# Fitting a minibinder to Gemmiger thiamine diphosphokinase

This site on thiamine diphosphokinase from Gemmiger posed a mixed chemical problem. Exposed leucines and aromatic rings offered nonpolar surface, a strand edge offered backbone hydrogen bonds, and charged side chains lay among them. A binder had to cover the greasy parts without burying polar groups unpaired.

The target sequence, possibly one domain of the enzyme: MSRRAVILSAVPVSTALCRYVQPGDFVVACDAGYRNAERLDLRPDLIVGDFDSAPQPKTEHETIVLPHVKDDTDTQYAAHWLLEHGYDEITLLGALGGARLEHTLANLATGLYLAKNGVNVLLANERSELRYLCRAASLFCSAGTGSISPFSRWRAG

The starting 81-residue minibinder: MRDYHILIKGSFGFGKESFSSGLKEKVEKIVFTDDKKEQKELYNSFTEDEKEFFDDVADFAEQMEFITKEELWSLFKFFIN

Predicted starting complex, target first:
């Protein structure tokens, strides 16, 4: 019943993350994430990336090329594709860390997107796990209202 | 109304050479204090890189639409440690 997938993004991973991959998982490699597939001894079932000017890995797998002008990251595109294809348990590896904070934050936003659409999402690296928990009970009658971020008013200085 | 909370186990530690050793303590104080003047003074003491970091995380937190102080601190700790 559950359809599981693993998205491999570009932040280098160690083999310790093999514990997050199960036999039969659908494997997506995004951008330089194919190198993580190699590190984990995985064959991608789908490769997503911007291959407009450089040779891409030779493979039997479907290749999707994303235009540079799109607002979506390769990881977000892959997540959307998996959602549309009925995957409901998705693990993102290689999505946390690296030099660019905005890439990690975009990946967290992708995780939230998936969770809001009913996907059981995990983002993981060697030291951390990040999940989204549904508060469906608070939707019915007993919702405590939270506060909007306390910082928006004065940060613009 | 928000449907989801973020649950974090561990940290990945996003650090730049320009981050001061006191960044974590200042961010914790900003999140939990009710004193708006103190919050602004702490924020204004950040380097430009620390302000960018803080603003980026805070902007993401707003996408969740609702976040408790404890959840917001957990999100910052995920990045600082």
């Amino acid at each position: 019943m559950s359809r599981r997938a693993v998205i491999l993004s570009a932040v280098p991973v160690s083999t310790a993350l093999c514990r997050y991959v199960q036999p039969g998982d659908f494997v997506v490699a995004c951008d330089a994430g194919y190198r993580n597939a190699e590190r984990l001894d995985l064959r991608p079932d789908l490769i997503v990336g911007d291959f407009d000017s450089a040779p891409q890995p030779k493979t039997e797998h479907e290749t999707i090329v994303l235009p540079h002008v799109k607002d979506d990251t390769d990881t977000q595109y892959a997540a959307h594709w998996l959602l549309e294809h009925g995957y409901d348990e998705i693990t993102l590896l290689g999505a946390l860390g690296g030099a660019r904070l905005e890439h990690t934050l975009a990946n967290l936003a992708t995780g939230l997107y998936l969770a809001k659409n009913g996907v059981n999402v995990l983002l993981a690296n060697e030291r951390s796990e990040l999940r989204y928990l549904c508060r469906a009970a608070s939707l019915f009658c007993s919702a405590g209202t939270g506060s909007i971020s306390p910082f928006s008013r004065w940060r613009a200085g | 109304m928000r449907d989801y909370h973020i649950l974090i186990k561990g940290s990945f530690g996003f650090g730049k050479e320009s981050f001061s050793s006191g960044l974590k303590e200042k961010v914790e104080k900003i999140v939990f204090t009710d004193d708006k003047k103190e919050q602004k003074e702490l924020y204004n003491s950040f380097t430009e890189d620390e302000k960018e970091f803080f603003d980026d995380v805070a902007d993401f937190a707003e996408q969740m639409e609702f976040i408790t102080k404890e959840e917001l601190w957990s999100l910052f700790k995920f990045f600082i440690n």

All structures were computed, and every verdict on binding is a prediction from a modeled interface, not a measurement. A script chose mutations in the binder, and each design was compared with the reference, the best design up to that point.

## The nonpolar face and its borders

The first design carried Phe14Glu/Phe60Tyr. Phe14 had rested on target Leu101, and Phe60 on target Leu105, Leu108 and Ala109. Should the pair be adopted, the prediction ran, the target would be held far more weakly. No reliable pose emerged, perhaps because both mutations brought polar groups to nonpolar surface.

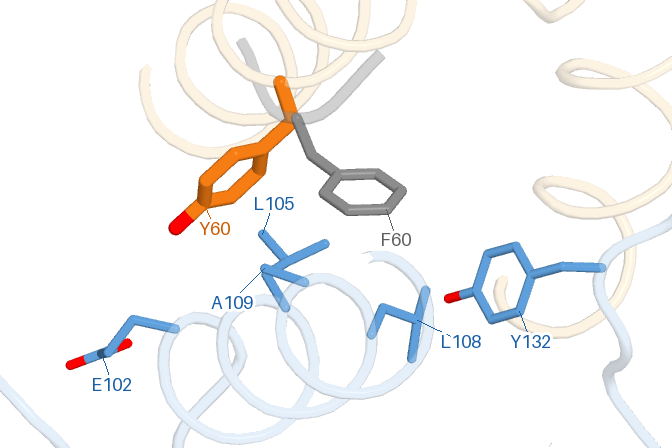
Phe60Tyr on the earlier pose, near target Leu105, Leu108 and Ala109, with the old side chain gray, the new one orange and target residues blue. In every panel, a dashed line is a polar contact in that particular model; only those that persist from model to model count as bonds in the text.

In Tyr43Leu/Phe66Leu, Tyr43 had lain against target Trp154 and Arg155, and Phe66 against target Thr145 and Gly146. Owing to these mutations, the modeled complex weakened sharply. The binder could not be placed with confidence; leucine may have been a poor substitute for either broad ring.

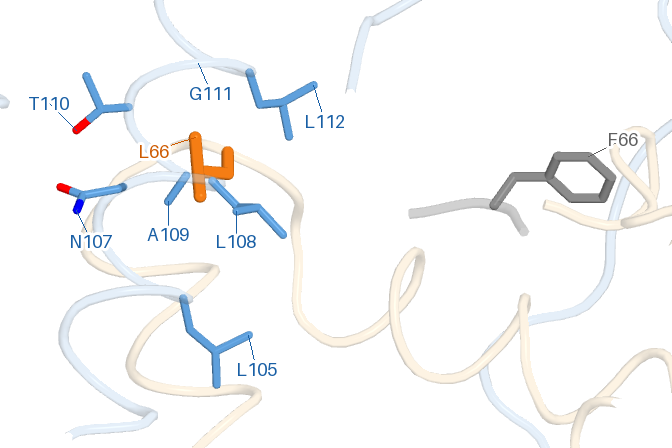
Phe66Leu overlaid on the earlier pose, with target Leu105, Leu108, Ala109 and Leu112.

Phe66Leu/Leu75Lys repeated that loop mutation and changed a helix residue that had grazed target Leu108. Predicted binding fell far below the reference. The pose was again uncertain, and although a charge near the leucines was plausibly costly, Phe66Leu was equally suspect.

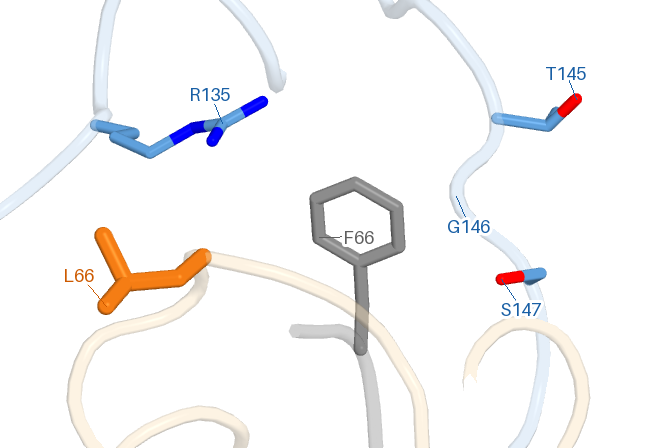
Phe66Leu on the earlier pose, beside target Arg135, Thr145 and Gly146.

## The binder's strand and third helix

Met1Ser/Lys9Trp changed a terminus that had brushed target Ala143 and a strand residue paired, backbone to backbone, with target Glu129. With these mutations, the target was predicted to be held more weakly. Ser1 made no lasting contact, while Trp9 kept the backbone bond. The contacts offered no clear explanation.

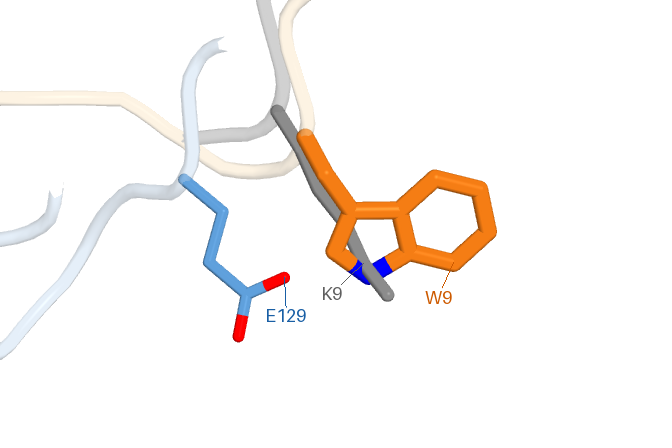
Lys9Trp beside target Glu129.

Phe60Val/Glu62Arg altered the ring on the target's leucines and an acid that had touched target Ser149. The modeled complex became much weaker. Val60 reached only target Leu105, and Arg62 sat near target Arg155, so lost packing and charge repulsion could both have contributed.

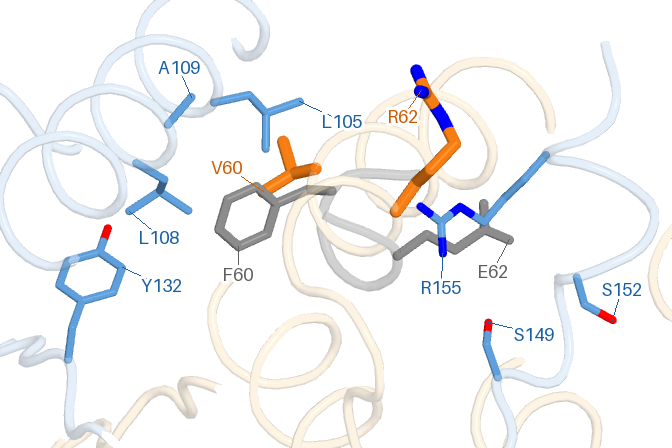
Phe60Val/Glu62Arg with target Leu105, Leu108, Ala109, Ser149 and Arg155.

Next came Leu7Gly/Ile67Met. Leu7 had bonded to the backbone of target Arg131 and packed on target Leu133; Ile67 had skimmed target Ser147. Predicted binding went down against the reference. Met67 only grazed target Ile148, and Gly7 kept the backbone bond but lost the packing. Glycine's flexibility may also have loosened the strand.

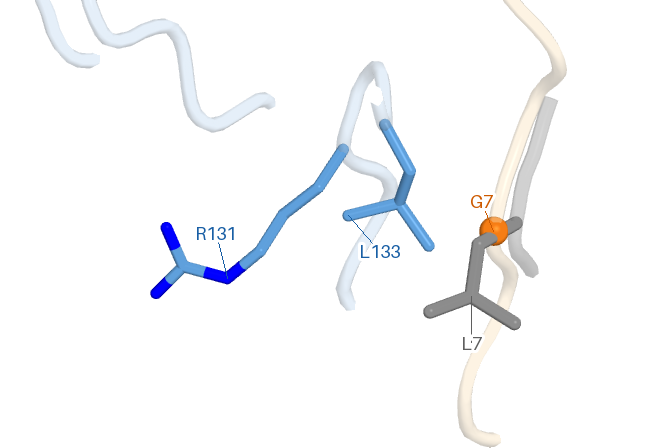
Leu7Gly opposite target Arg131 and Leu133.

Met1Ile/His5Ser changed the terminus again, along with a histidine that had paired with the backbone of target Leu133 and both touched and hydrogen-bonded to target Arg135. The target was now expected to be held more tightly, and this design became the reference. Ile1 merely brushed target Ala137. Ser5 kept the pairing and the packing, trading the arginine hydrogen bond for an extra one to the backbone of target Leu133. A short hydroxyl side chain seemed to suit this edge, though its effect was not isolated.

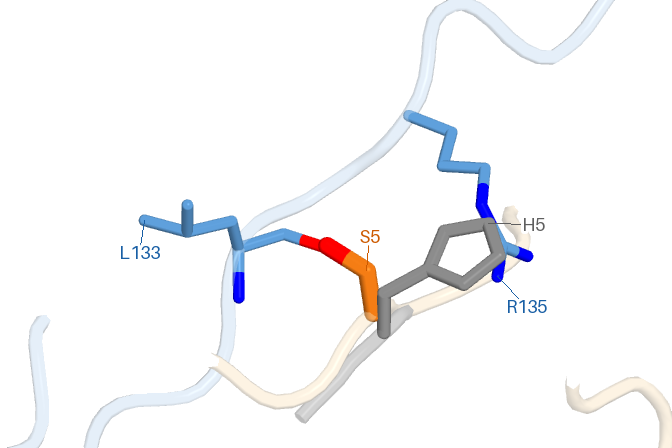
His5Ser with target Leu133 and Arg135.

## The strand edge and the basic rim

On that background came Asp3Asn/Lys36Glu. Asp3 had lain against target Arg135, bonded through the backbone, while Lys36 had no stable partner. Owing to the pair, the modeled complex strengthened, and both were carried into the new reference. Asn3 preserved the old contacts. Glu36 packed on target Arg153 and Trp154 and formed a salt bridge with the arginine, while binder Gln39 gained a hydrogen bond to the tryptophan. Reversing a charge beside a basic patch was the likelier cause, although neither mutation was tried alone.

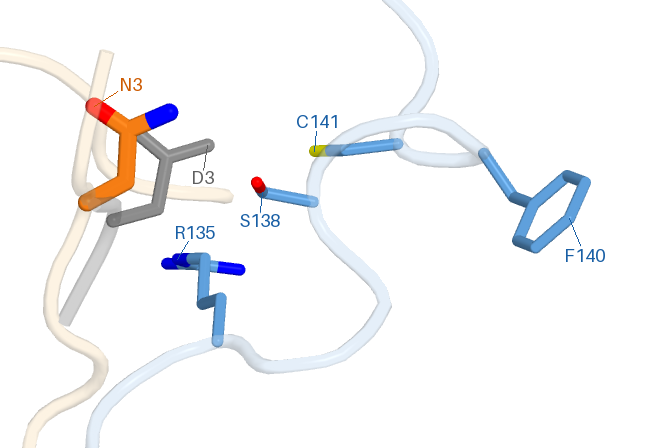
Asp3Asn near target Arg135, Ser138 and Phe140.

Leu7Val/Glu65Met shortened the leucine on target Leu133 and removed an acid that had formed a salt bridge with target Lys116. Predicted binding dropped below the reference. Val7 kept the same partners and Met65 touched target Gly146, but the salt bridge was gone, as were hydrogen bonds from binder Tyr4 and Ser5. Those polar losses may have outweighed the new packing.

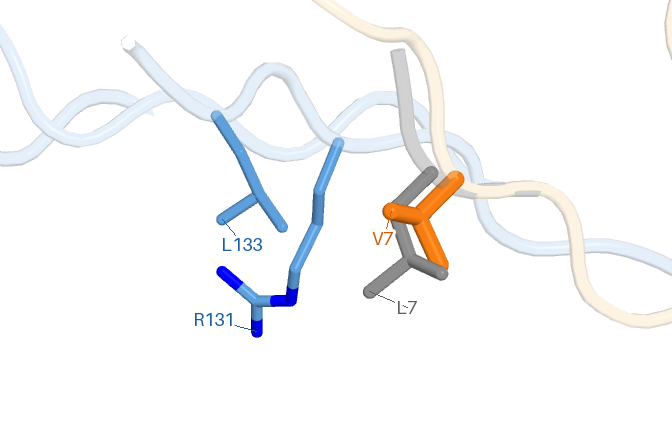
Leu7Val with target Arg131 and Leu133.

Ser5Asn/Ser11Asn replaced the serine bonded to target Leu133 and another that had skimmed target Arg127 and Ser128. Were these adopted, the predicted hold would be weaker. Asn11 remained peripheral. Asn5 kept the strand pairing but, like the original histidine, lacked the extra backbone contact, suggesting that serine's shorter reach mattered.

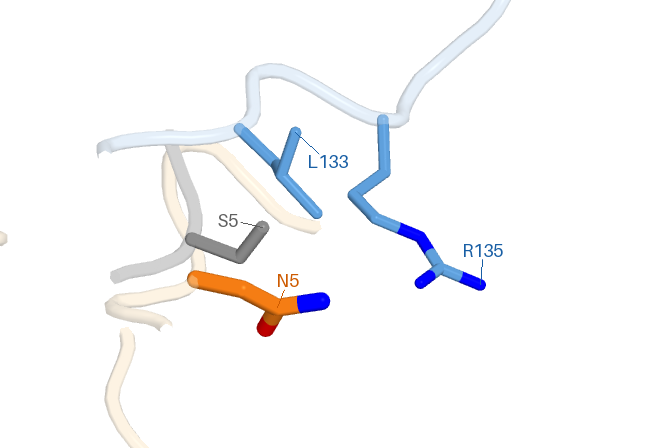
Ser5Asn beside target Leu133 and Arg135.

Glu36Pro/Phe60Ile changed both the partner of target Arg153 and the ring on the leucine patch. The modeled complex weakened greatly. Pro36 still touched the arginine, but without the salt bridge or the contact with target Trp154, and Ile60 no longer reached target Ala109. Either loss could have mattered, and proline may have strained its helix.

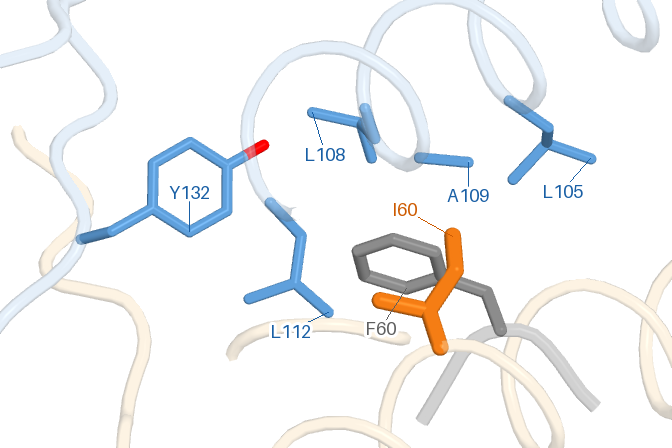
Phe60Ile among target Leu105, Leu108, Ala109 and Leu112.

## Loops and strand ends

In Lys9Arg/Glu62Leu, Lys9 had paired with target Glu129, while Glu62 had packed on target Ile148 and Ser149 and hydrogen-bonded to the serine. Predicted binding was down relative to the reference. Arg9 kept the pairing, but Leu62 retained only the isoleucine contact, so the lost polar interaction was a plausible cause.

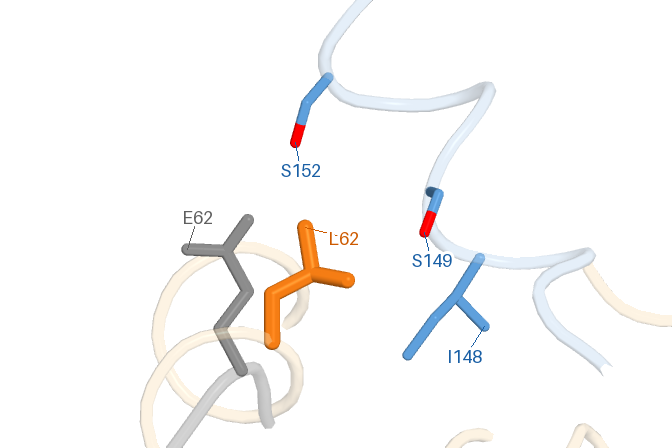
Glu62Leu near target Ile148, Ser149 and Ser152.

Ile8Met/Phe12Gly followed. Ile8 had rested on target Leu130, and Phe12 had covered target Gly97 and made a backbone hydrogen bond with target Arg127. The model held the target more weakly. Met8 still met the leucine, whereas Gly12 had no persistent contact, so removing the ring probably left the loop less well anchored.

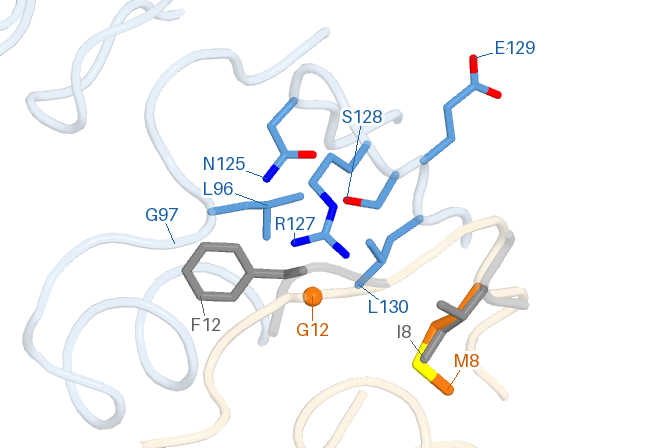
Ile8Met/Phe12Gly with target Gly97, Arg127 and Leu130.

Tyr4Gln/Lys9Leu altered both ends of the strand. Lys9 had paired with target Glu129; Tyr4 had nestled among target Ala115, Lys116, Leu133 and Cys134, hydrogen-bonding to the alanine's backbone. With both mutations, the modeled complex weakened markedly. The binder took a different pose, with Gln4 bonded to target Tyr20 and Asn125, and Leu9 on target Leu130. The tyrosine may have helped fix the strand's position.

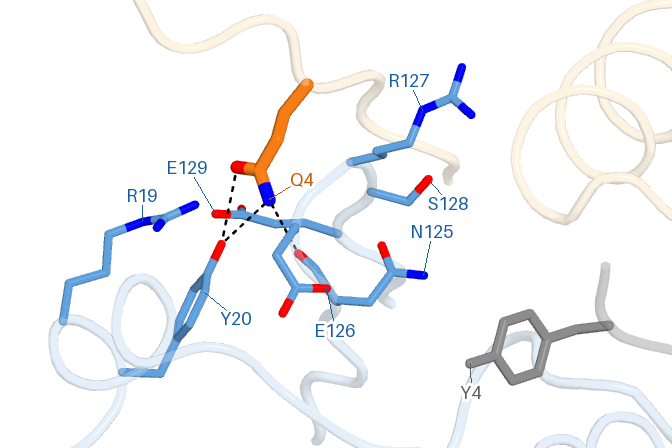
Tyr4Gln, with the old binder laid onto the new pose, near target Tyr20, Asn125, Arg127 and Ser128.

## Around target Phe151 and Trp154

Phe54Trp/Gln63Leu enlarged a ring that had packed on target Phe151 and replaced a glutamine sharing a backbone hydrogen bond with target Lys116. Predicted binding was far below the reference. Both contacts survived, but binder Glu65 lost its salt bridge and binder Asp56 approached the like-charged target Glu102. The bulkier ring might have shifted the helix, though the contacts did not establish this.

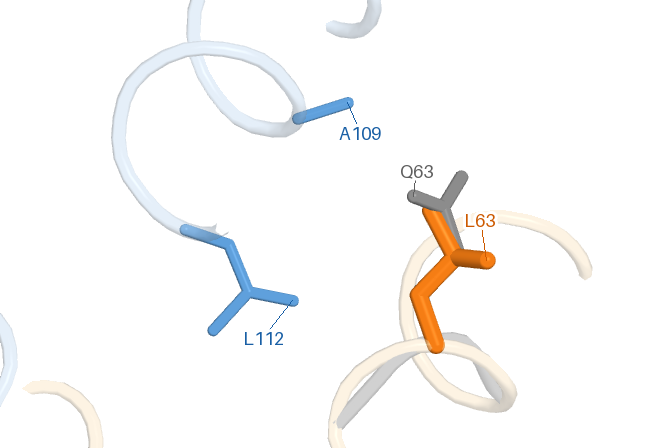
Gln63Leu with target Ala109 and Leu112.

Lys9Arg/Lys40Arg exchanged the lysines that had paired with target Glu129 and lain on target Trp154. Should these be adopted, the target was predicted to be held about as tightly, so the reference stayed. Both arginines preserved the charge and the contacts. This tolerance pointed toward Glu62Leu as the costly partner of Lys9Arg earlier.

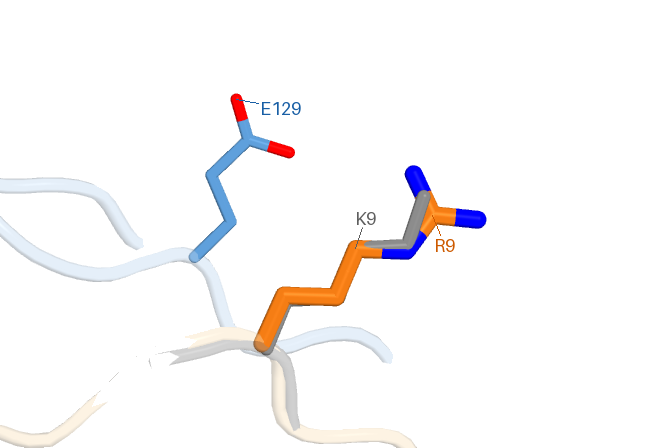
Lys9Arg next to target Glu129.

Gln39Asn/Leu72Ala shortened two residues that had packed on target Phe151; Gln39 had also touched and hydrogen-bonded to target Trp154. Owing to the pair, the modeled complex weakened substantially. Asn39 still touched the tryptophan but lost the hydrogen bond, and neither new residue reached the phenylalanine. Side-chain length apparently mattered here.

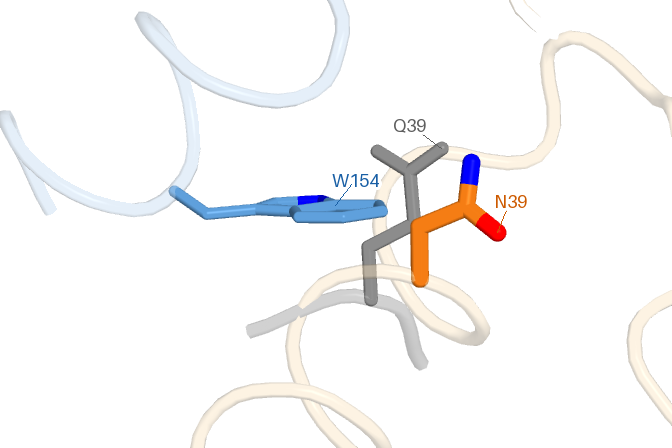
Gln39Asn by target Trp154, with the old binder laid onto the new pose.

## What the target favored

The best design overall carried Met1Ile/Asp3Asn/His5Ser/Lys36Glu. Its interface was modeled with confidence, and its predicted binding was far better than that of the start.

Its sequence: IRNYSILIKGSFGFGKESFSSGLKEKVEKIVFTDDEKEQKELYNSFTEDEKEFFDDVADFAEQMEFITKEELWSLFKFFIN

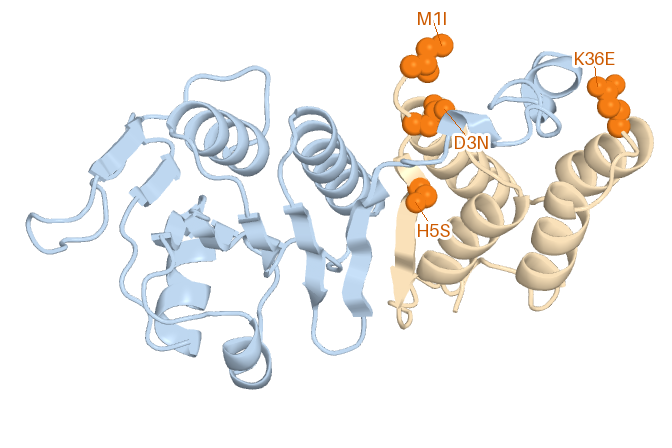
The final complex, with the target pale blue, the binder pale orange and the side chains that differ from the start as orange spheres.

Because mutations came in pairs, preferences at single positions remained inferences. The predictions favored a binder strand paired along target Glu129 to Arg135, with tyrosine at binder position 4, a small hydroxyl side chain at 5, leucine at 7 and either lysine or arginine at 9. They favored keeping phenylalanine at binder position 60 over the target's leucines, along with the rings at 12, 14, 43 and 66. Binder Phe78 and Phe79 also covered nonpolar surface but were never varied.

Around target Phe151 and Trp154, the predictions favored the reach of binder Gln39 and Leu72 and the fit of binder Phe54. At the rim they favored glutamates at binder positions 36, 62 and 65, facing target Arg153, Ser149 and Lys116 respectively. They argued against shrinking the packed side chains, adding polar groups over the leucines, placing positive charge near target Arg155, or trading a salt bridge or hydrogen bond for nonpolar contact alone.